# Side-chain substitutions in a minibinder against a PilZ domain-containing protein

The surface covered by the binder lay along a helix near the C-terminus of the target, a PilZ domain-containing protein from Nitrospirota, and extended onto an N-terminal segment and a neighbouring loop. It combined hydrophobic side chains with basic and polar ones. The binder, a 65-residue miniprotein, met it with two helices and the loop between them.

Target sequence: MAPHPYSRTYHRFPLFYPVIFGGAPFVGEGILANLSLMGCSVMSDREVLCGSDVRVSVLLPNQKPVLSIELGTIKWVQGHEFGVEFLRLPLEARQRLNSMLRIELIHLLKTRSNRNESPELLNRGR

Starting binder sequence: NYVYLSGLGVAFESENDVMQYMFSQVEKEFEKMEARNGKVSEEELEKIWDRVKEKYYKPYKKAAQ

Modelled complex:
Amino acid sequence: MAPHPYSRTYHRFPLFYPVIFGGAPFVGEGILANLSLMGCSVMSDREVLCGSDVRVSVLLPNQKPVLSIELGTIKWVQGHEFGVEFLRLPLEARQRLNSMLRIELIHLLKTRSNRNESPELLNRGR
Amino acid sequence: NYVYLSGLGVAFESENDVMQYMFSQVEKEFEKMEARNGKVSEEELEKIWDRVKEKYYKPYKKAAQ
Repeated sequence: MAPHPYSRTYHRFPLFYPVIFGGAPFVGEGILANLSLMGCSVMSDREVLCGSDVRVSVLLPNQKPVLSIELGTIKWVQGHEFGVEFLRLPLEARQRLNSMLRIELIHLLKTRSNRNESPELLNRGR
Repeated sequence: NYVYLSGLGVAFESENDVMQYMFSQVEKEFEKMEARNGKVSEEELEKIWDRVKEKYYKPYKKAAQ
């Protein structure tokens, strides 16, 4: 669909949960490398095809239902890593993803508040 | 066609865009508080989140009611 002027970049949180992914006719497993509101990247030994549709289930510790991405597209493949853009999540999964990333943001900011670990110094000017 | 409206009157095409904007606003408020107080507790971060959500996350309900 058409691009939006202000929805260009979604923050990618480094999260390393196990995932199960699949399309017809295959199922694979891997580990997240990062997660955002609109996508993720996955490390896996399973070969995948760029442009393919995929379903992704993220296995969350201490949570019964997996985080389910009903439909995504593999947007890139680099070695043992591939990127998925999310196209459809059930409402509950979207709410859980939002909550999960909220928690990760709070943890990230709390860690930065732990003195002189300003991300600004790491990111800018060097 | 589902549009989320922020407290600033900005229309968003999806909940994900609203959430990403809220992430940015929470980070901005965190930086202000850190600059003033030196430290931001988890409780203060939760309050920042709640204020930002109340201000910006106002899903536009379809005219179903």

All structures and outcomes described here were computed, and none was tested experimentally. Each variant was made from, and compared with, the best design so far, termed the reference. Substitutions always refer to the binder.

## W49R

W49R, in the second helix, was predicted to be severely damaging. The tryptophan had rested against target R102, whereas the variant could not be placed reliably on the target. An indole ring suits an arginine neighbour, and a second positive charge probably replaced that pairing with repulsion.

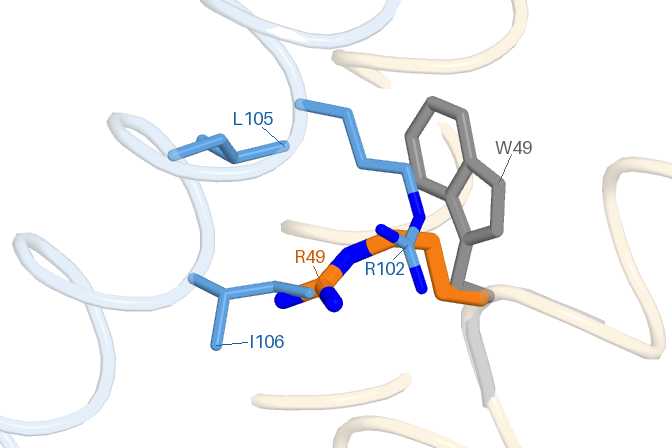
W49R overlaid on the earlier pose near target R102, L105 and I106, with the old side chain in gray, the new one in orange and target residues in blue. Throughout, dashed lines are the polar contacts of just the one model drawn; the text counts only contacts that most of the models share.

## E42Y

E42Y, also in the second helix, scored above the starting design and became the reference. The glutamate had formed a salt bridge with target K110. Tyrosine gave up that charge pair but still lay against the lysine and also reached target I106, suggesting that broader nonpolar contact was worth more here.

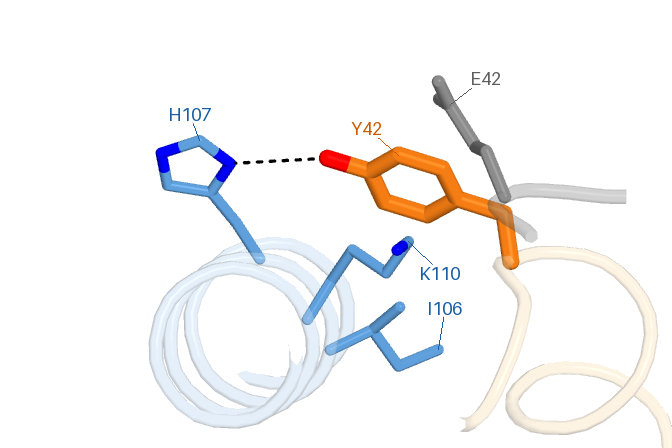
E42Y beside target I106, H107 and K110.

## F23A

Predicted affinity was far lower with F23A, in the first helix. The phenylalanine had occupied a hydrophobic patch formed by target F13, L37, L101 and L105, and no dependable binding mode emerged for the alanine variant. A methyl group presumably left most of this patch uncovered.

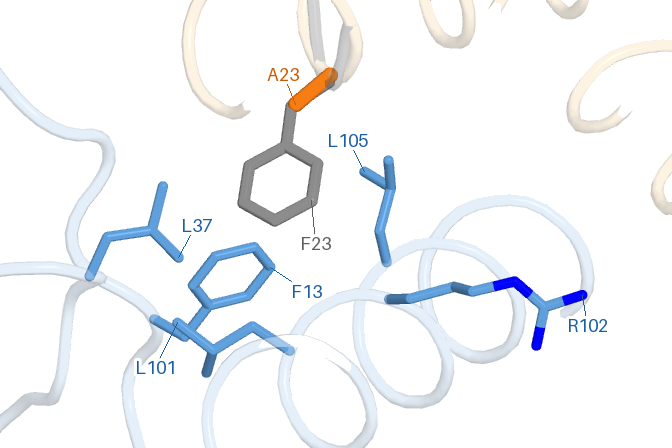
F23A overlaid on the earlier pose among target F13, L37, L101, R102 and L105.

## F12G and N16A

Together, F12G and N16A in the first helix were predicted to be advantageous, and both were carried forward. Glycine lost the phenylalanine's contact with target Y6, and alanine touched target M38 where asparagine had touched both L37 and M38. Elsewhere, binder F23 gained contact with target R102. Smaller side chains may have let the helix settle more favorably, although neither substitution was tested alone.

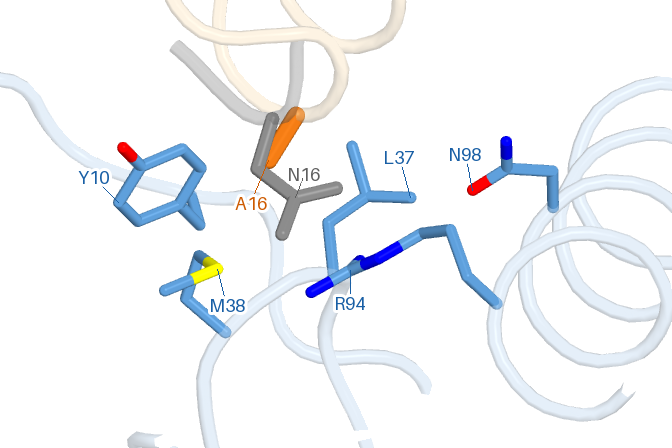
N16A with target Y10, L37, M38, R94 and N98.

## M19I and F30M

The first-helix pair M19I and F30M scored far below the reference. M19 had lain against target L37 and N98, and F30 against target L109 and S113. Isoleucine made no persistent contact, and the new methionine only grazed target R112. The binder shifted, losing the hydrogen bond from its E15 to target N98 and the contact of its F23 with target R102. Either branching at position 19 or loss of the ring at 30 could have unseated it.

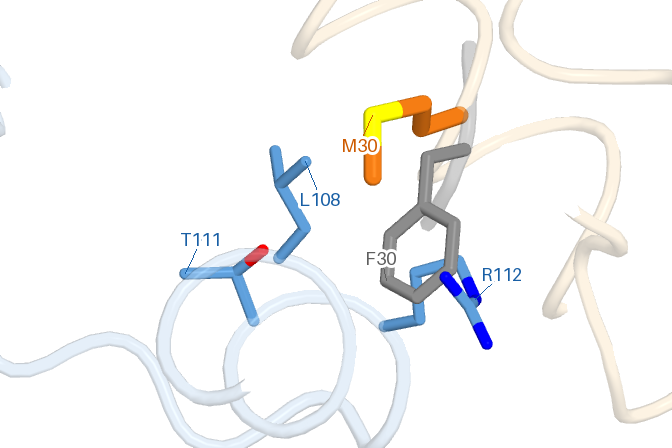
F30M near target L108, T111 and R112, with the old binder overlaid on the new pose.

## Q20M

Q20M, in the first helix, greatly underperformed in silico. Glutamine had packed against target Y10 and hydrogen-bonded to the backbone of target H11. Methionine kept the Y10 contact and reached target R8, but lacked the amide needed for that bond. The added packing appeared to be poor compensation.

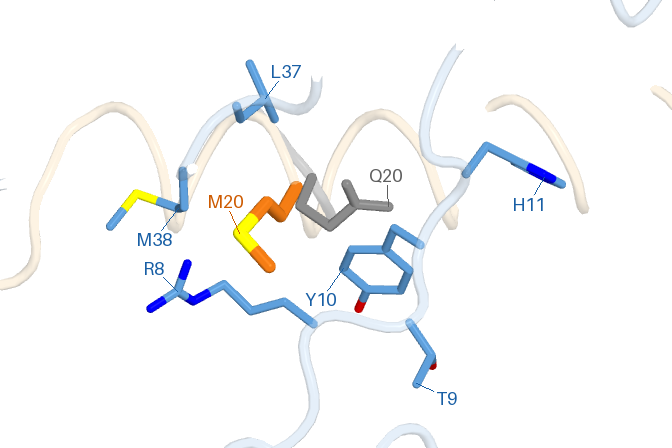
Q20M with target R8, Y10, H11 and nearby residues.

## E27S and F30L

Combining E27S with F30L in the first helix lowered predicted affinity sharply. In the reference, E27 formed a salt bridge with target R112 and F30 covered target L109 and S113; the variant's position on the target was uncertain. Serine lacked the charge and leucine offered less surface, but their effects could not be separated.

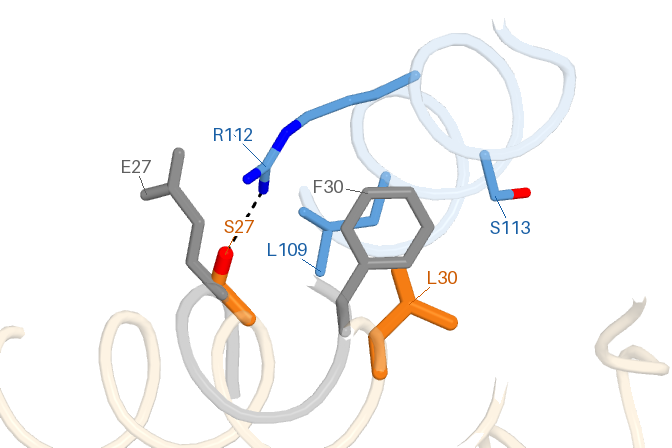
E27S and F30L beside target L109, R112 and S113.

## F23Y and Y42Q

F23Y with Y42Q was predicted to be strongly damaging. Y23 kept the phenylalanine's contacts and added a hydrogen bond to the backbone of target R102. Q42 touched and hydrogen-bonded to target K110 but lost target I106. The cost of burying a hydroxyl, the reduced packing at position 42, or both may have outweighed the new bonds.

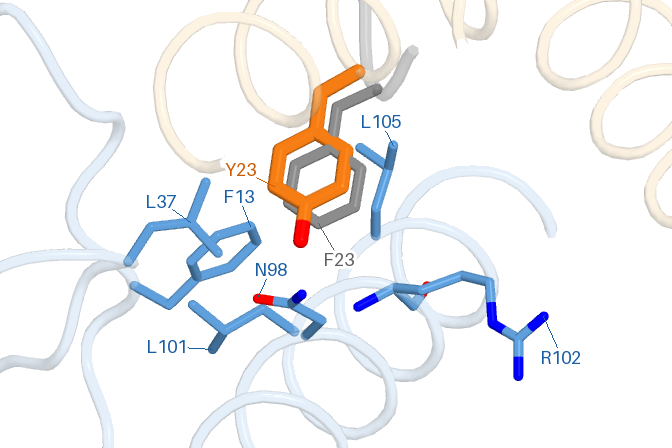
F23Y among target F13, L37, N98, L101, R102 and L105.

## M19Y and K39E

M19Y and the loop substitution K39E were predicted to be tolerated, scoring about level with the reference, which was retained. Tyrosine met target L37 and N98 as methionine had. Glutamate lost the lysine's salt bridge to target E117 and found no lasting partner. That bridge seemed dispensable, unless the two changes offset each other.

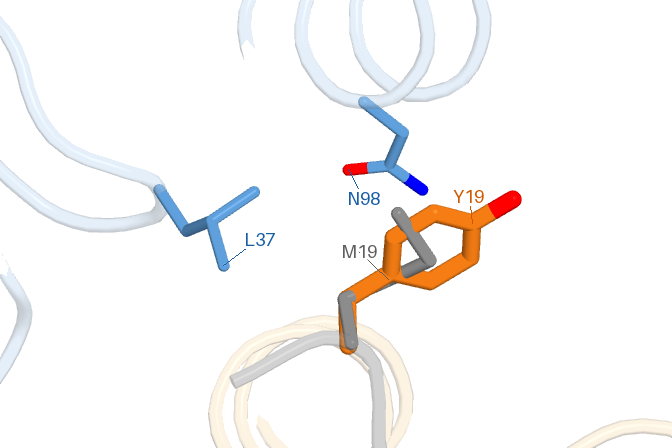
M19Y beside target L37 and N98.

## M19F and Y42F

Predicted affinity was essentially unchanged by M19F and Y42F, and neither was adopted. F19 preserved the contacts with target L37 and N98. F42 stayed on target I106 while exchanging K110 for H107, and binder D17 gained contact with target Y6. The result suggested that position 42 could do without its hydroxyl if the ring remained.

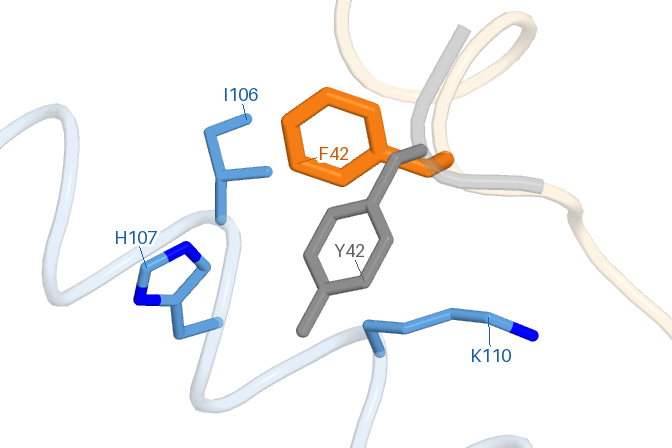
Y42F beside target I106, H107 and K110.

## F23V

F23V scored far below the reference. Phenylalanine had spanned target F13, L37, L101, R102 and L105, whereas the valine variant yielded no convincing complex. Hydrophobicity alone was apparently insufficient, perhaps because a short, branched side chain could not reproduce the ring's fit.

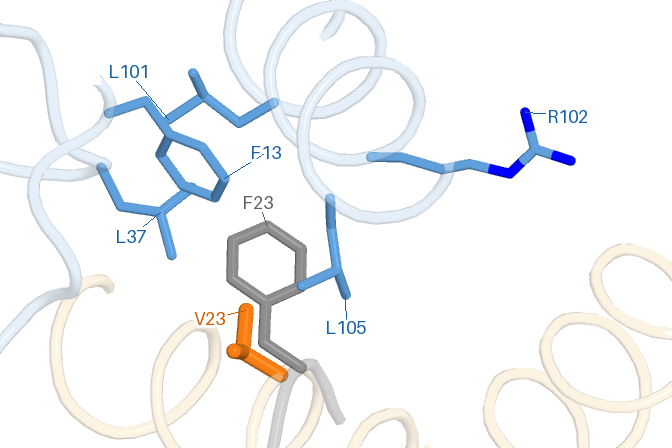
F23V overlaid on the earlier pose among target F13, L37, L101, R102 and L105.

## M19W and E34H

The variant carrying M19W and E34H, both in the first helix, outperformed the reference in silico and replaced it. Tryptophan presented a larger surface to the same target residues, L37 and N98. Histidine settled against target S113, where glutamate had only brushed target R112, S113 and N116. Closer packing at either site could have produced the gain.

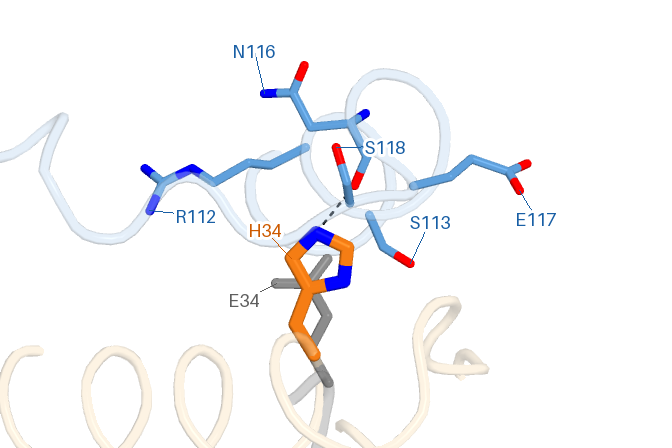
E34H with target R112, S113, N116, E117 and S118.

## A16Y and S41D

A16Y together with the loop substitution S41D was predicted to be highly damaging. A16 had sat against target M38 and S41 had skimmed target K110, but no reliable arrangement was found for the variant. Crowding by tyrosine would be consistent with the earlier gain that accompanied alanine, although the aspartate could also have contributed.

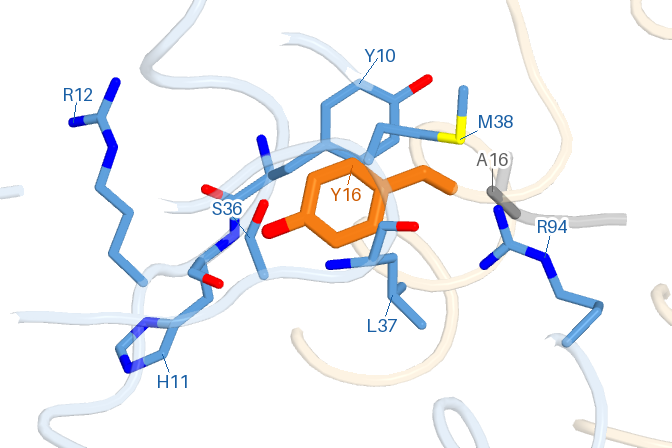
A16Y overlaid on the earlier pose near target residues including Y10, L37, M38 and R94.

## F30K and E46D

With F30K and E46D, predicted affinity was much lower. F30 had contacted target L109, R112 and S113, while E46 in the second helix had formed a salt bridge with target R102. The variant had no well-defined placement. Lysine probably suited the leucine and arginine poorly, and the shorter aspartate may have struggled to reach its partner.

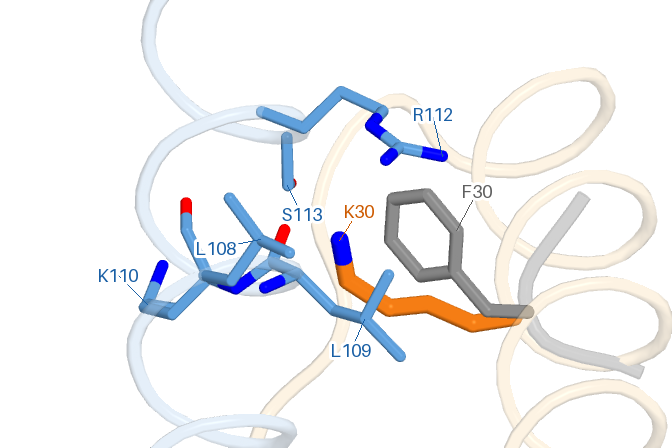
F30K overlaid on the earlier pose near target L108, L109, K110, R112 and S113.

## V26P and Y42R

V26P with Y42R underperformed by a wide margin in silico. V26 had touched target L105, and Y42 had packed against target I106 and K110 while hydrogen-bonding to target H107. The new complex could not be modelled with confidence. Proline may have distorted the first helix, and arginine would have brought a positive charge close to the target's lysine.

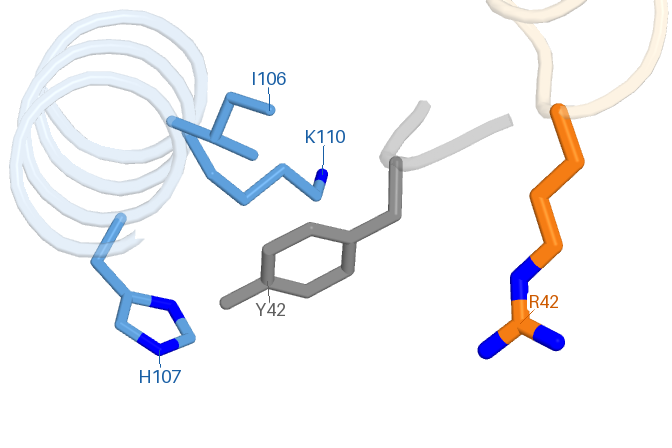
Y42R overlaid on the earlier pose beside target I106, H107 and K110.

## F23N and K39P

F23N and K39P scored below the reference. Of the phenylalanine's partners, asparagine retained only target L105, and the salt bridge between binder E46 and target R102 disappeared. Position 39 remained peripheral, with lysine grazing target S113 and N114 and proline only S113. Loss of the ring was a plausible cause, but the contacts did not explain why the penalty was milder than for F23A or F23V.

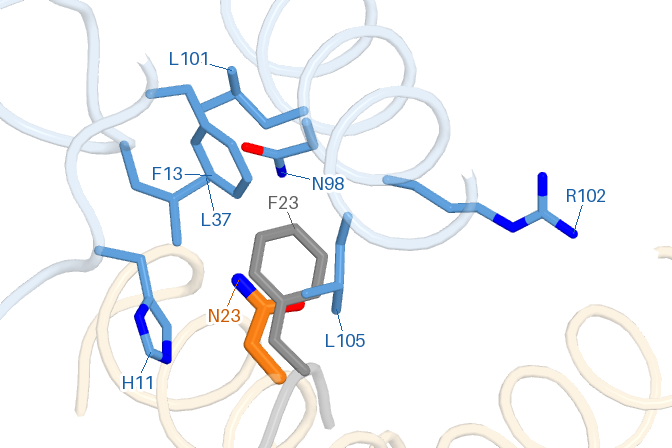
F23N among target residues including F13, L37, L101, R102 and L105.

## G12K and E15N

G12K and E15N, early in the first helix, were predicted to be tolerated without clear benefit and were not kept. Glycine had lightly touched target M38 and R94, whereas lysine made no consistent contact. N15 maintained the glutamate's packing against target R94 and added a hydrogen bond to target N98, while binder D17 gained packing against target Y10. These additions apparently mattered little or were offset.

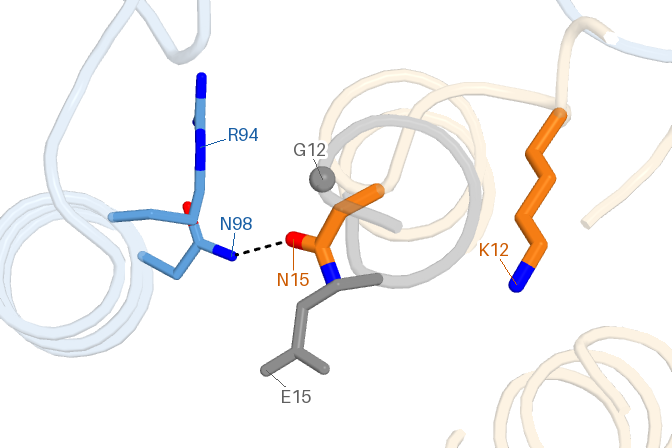
G12K and E15N near target R94 and N98.

## The resulting design

The best design carried F12G, N16A, M19W, E34H and E42Y. It scored far above the starting binder, and its interface was predicted with confidence.

Final binder sequence: NYVYLSGLGVAGESEADVWQYMFSQVEKEFEKMHARNGKVSYEELEKIWDRVKEKYYKPYKKAAQ

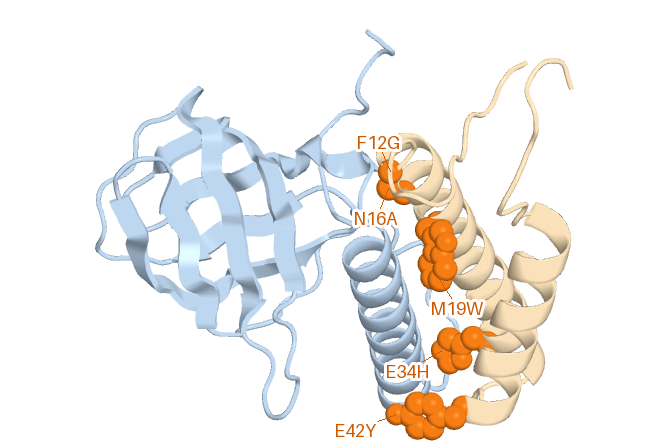
The whole final complex, with the target in pale blue, the binder in pale orange and side chains that differ from the start as orange spheres.

## What the predictions favored

Single substitutions gave the clearest evidence. The predictions favored phenylalanine at binder position 23, within the patch formed by target F13, L37, L101 and L105; glutamine at 20, bonded to the backbone of target H11; and tryptophan at 49, against target R102. At 42 they favored an aromatic ring against target I106, with tyrosine scoring above glutamate and phenylalanine tolerated in a paired variant.

Paired substitutions supported, less directly, a small residue at 16, phenylalanine at 30, and methionine or an aromatic residue at 19, where tryptophan scored best in company with H34. Positions 12 and 39 appeared more permissive. In the final model, binder V26 and L45 extended the hydrophobic contact along the target helix, while binder E27 and E31 paired with target R112 and binder E46 with target R102, although none of these was tested alone.

The predictions disfavored shrinking F23, removing the amide at 20 and placing arginine at 49. Variants with positive charge at 30 or 42, bulk at 16, a hydroxyl on the ring at 23, isoleucine at 19 or proline at 26 also scored poorly, each alongside a second change. Overall, the favored binder fitted aromatic side chains to the target's nonpolar surface, kept a hydrogen bond to its N-terminal backbone and set acidic residues opposite the arginines of its helix.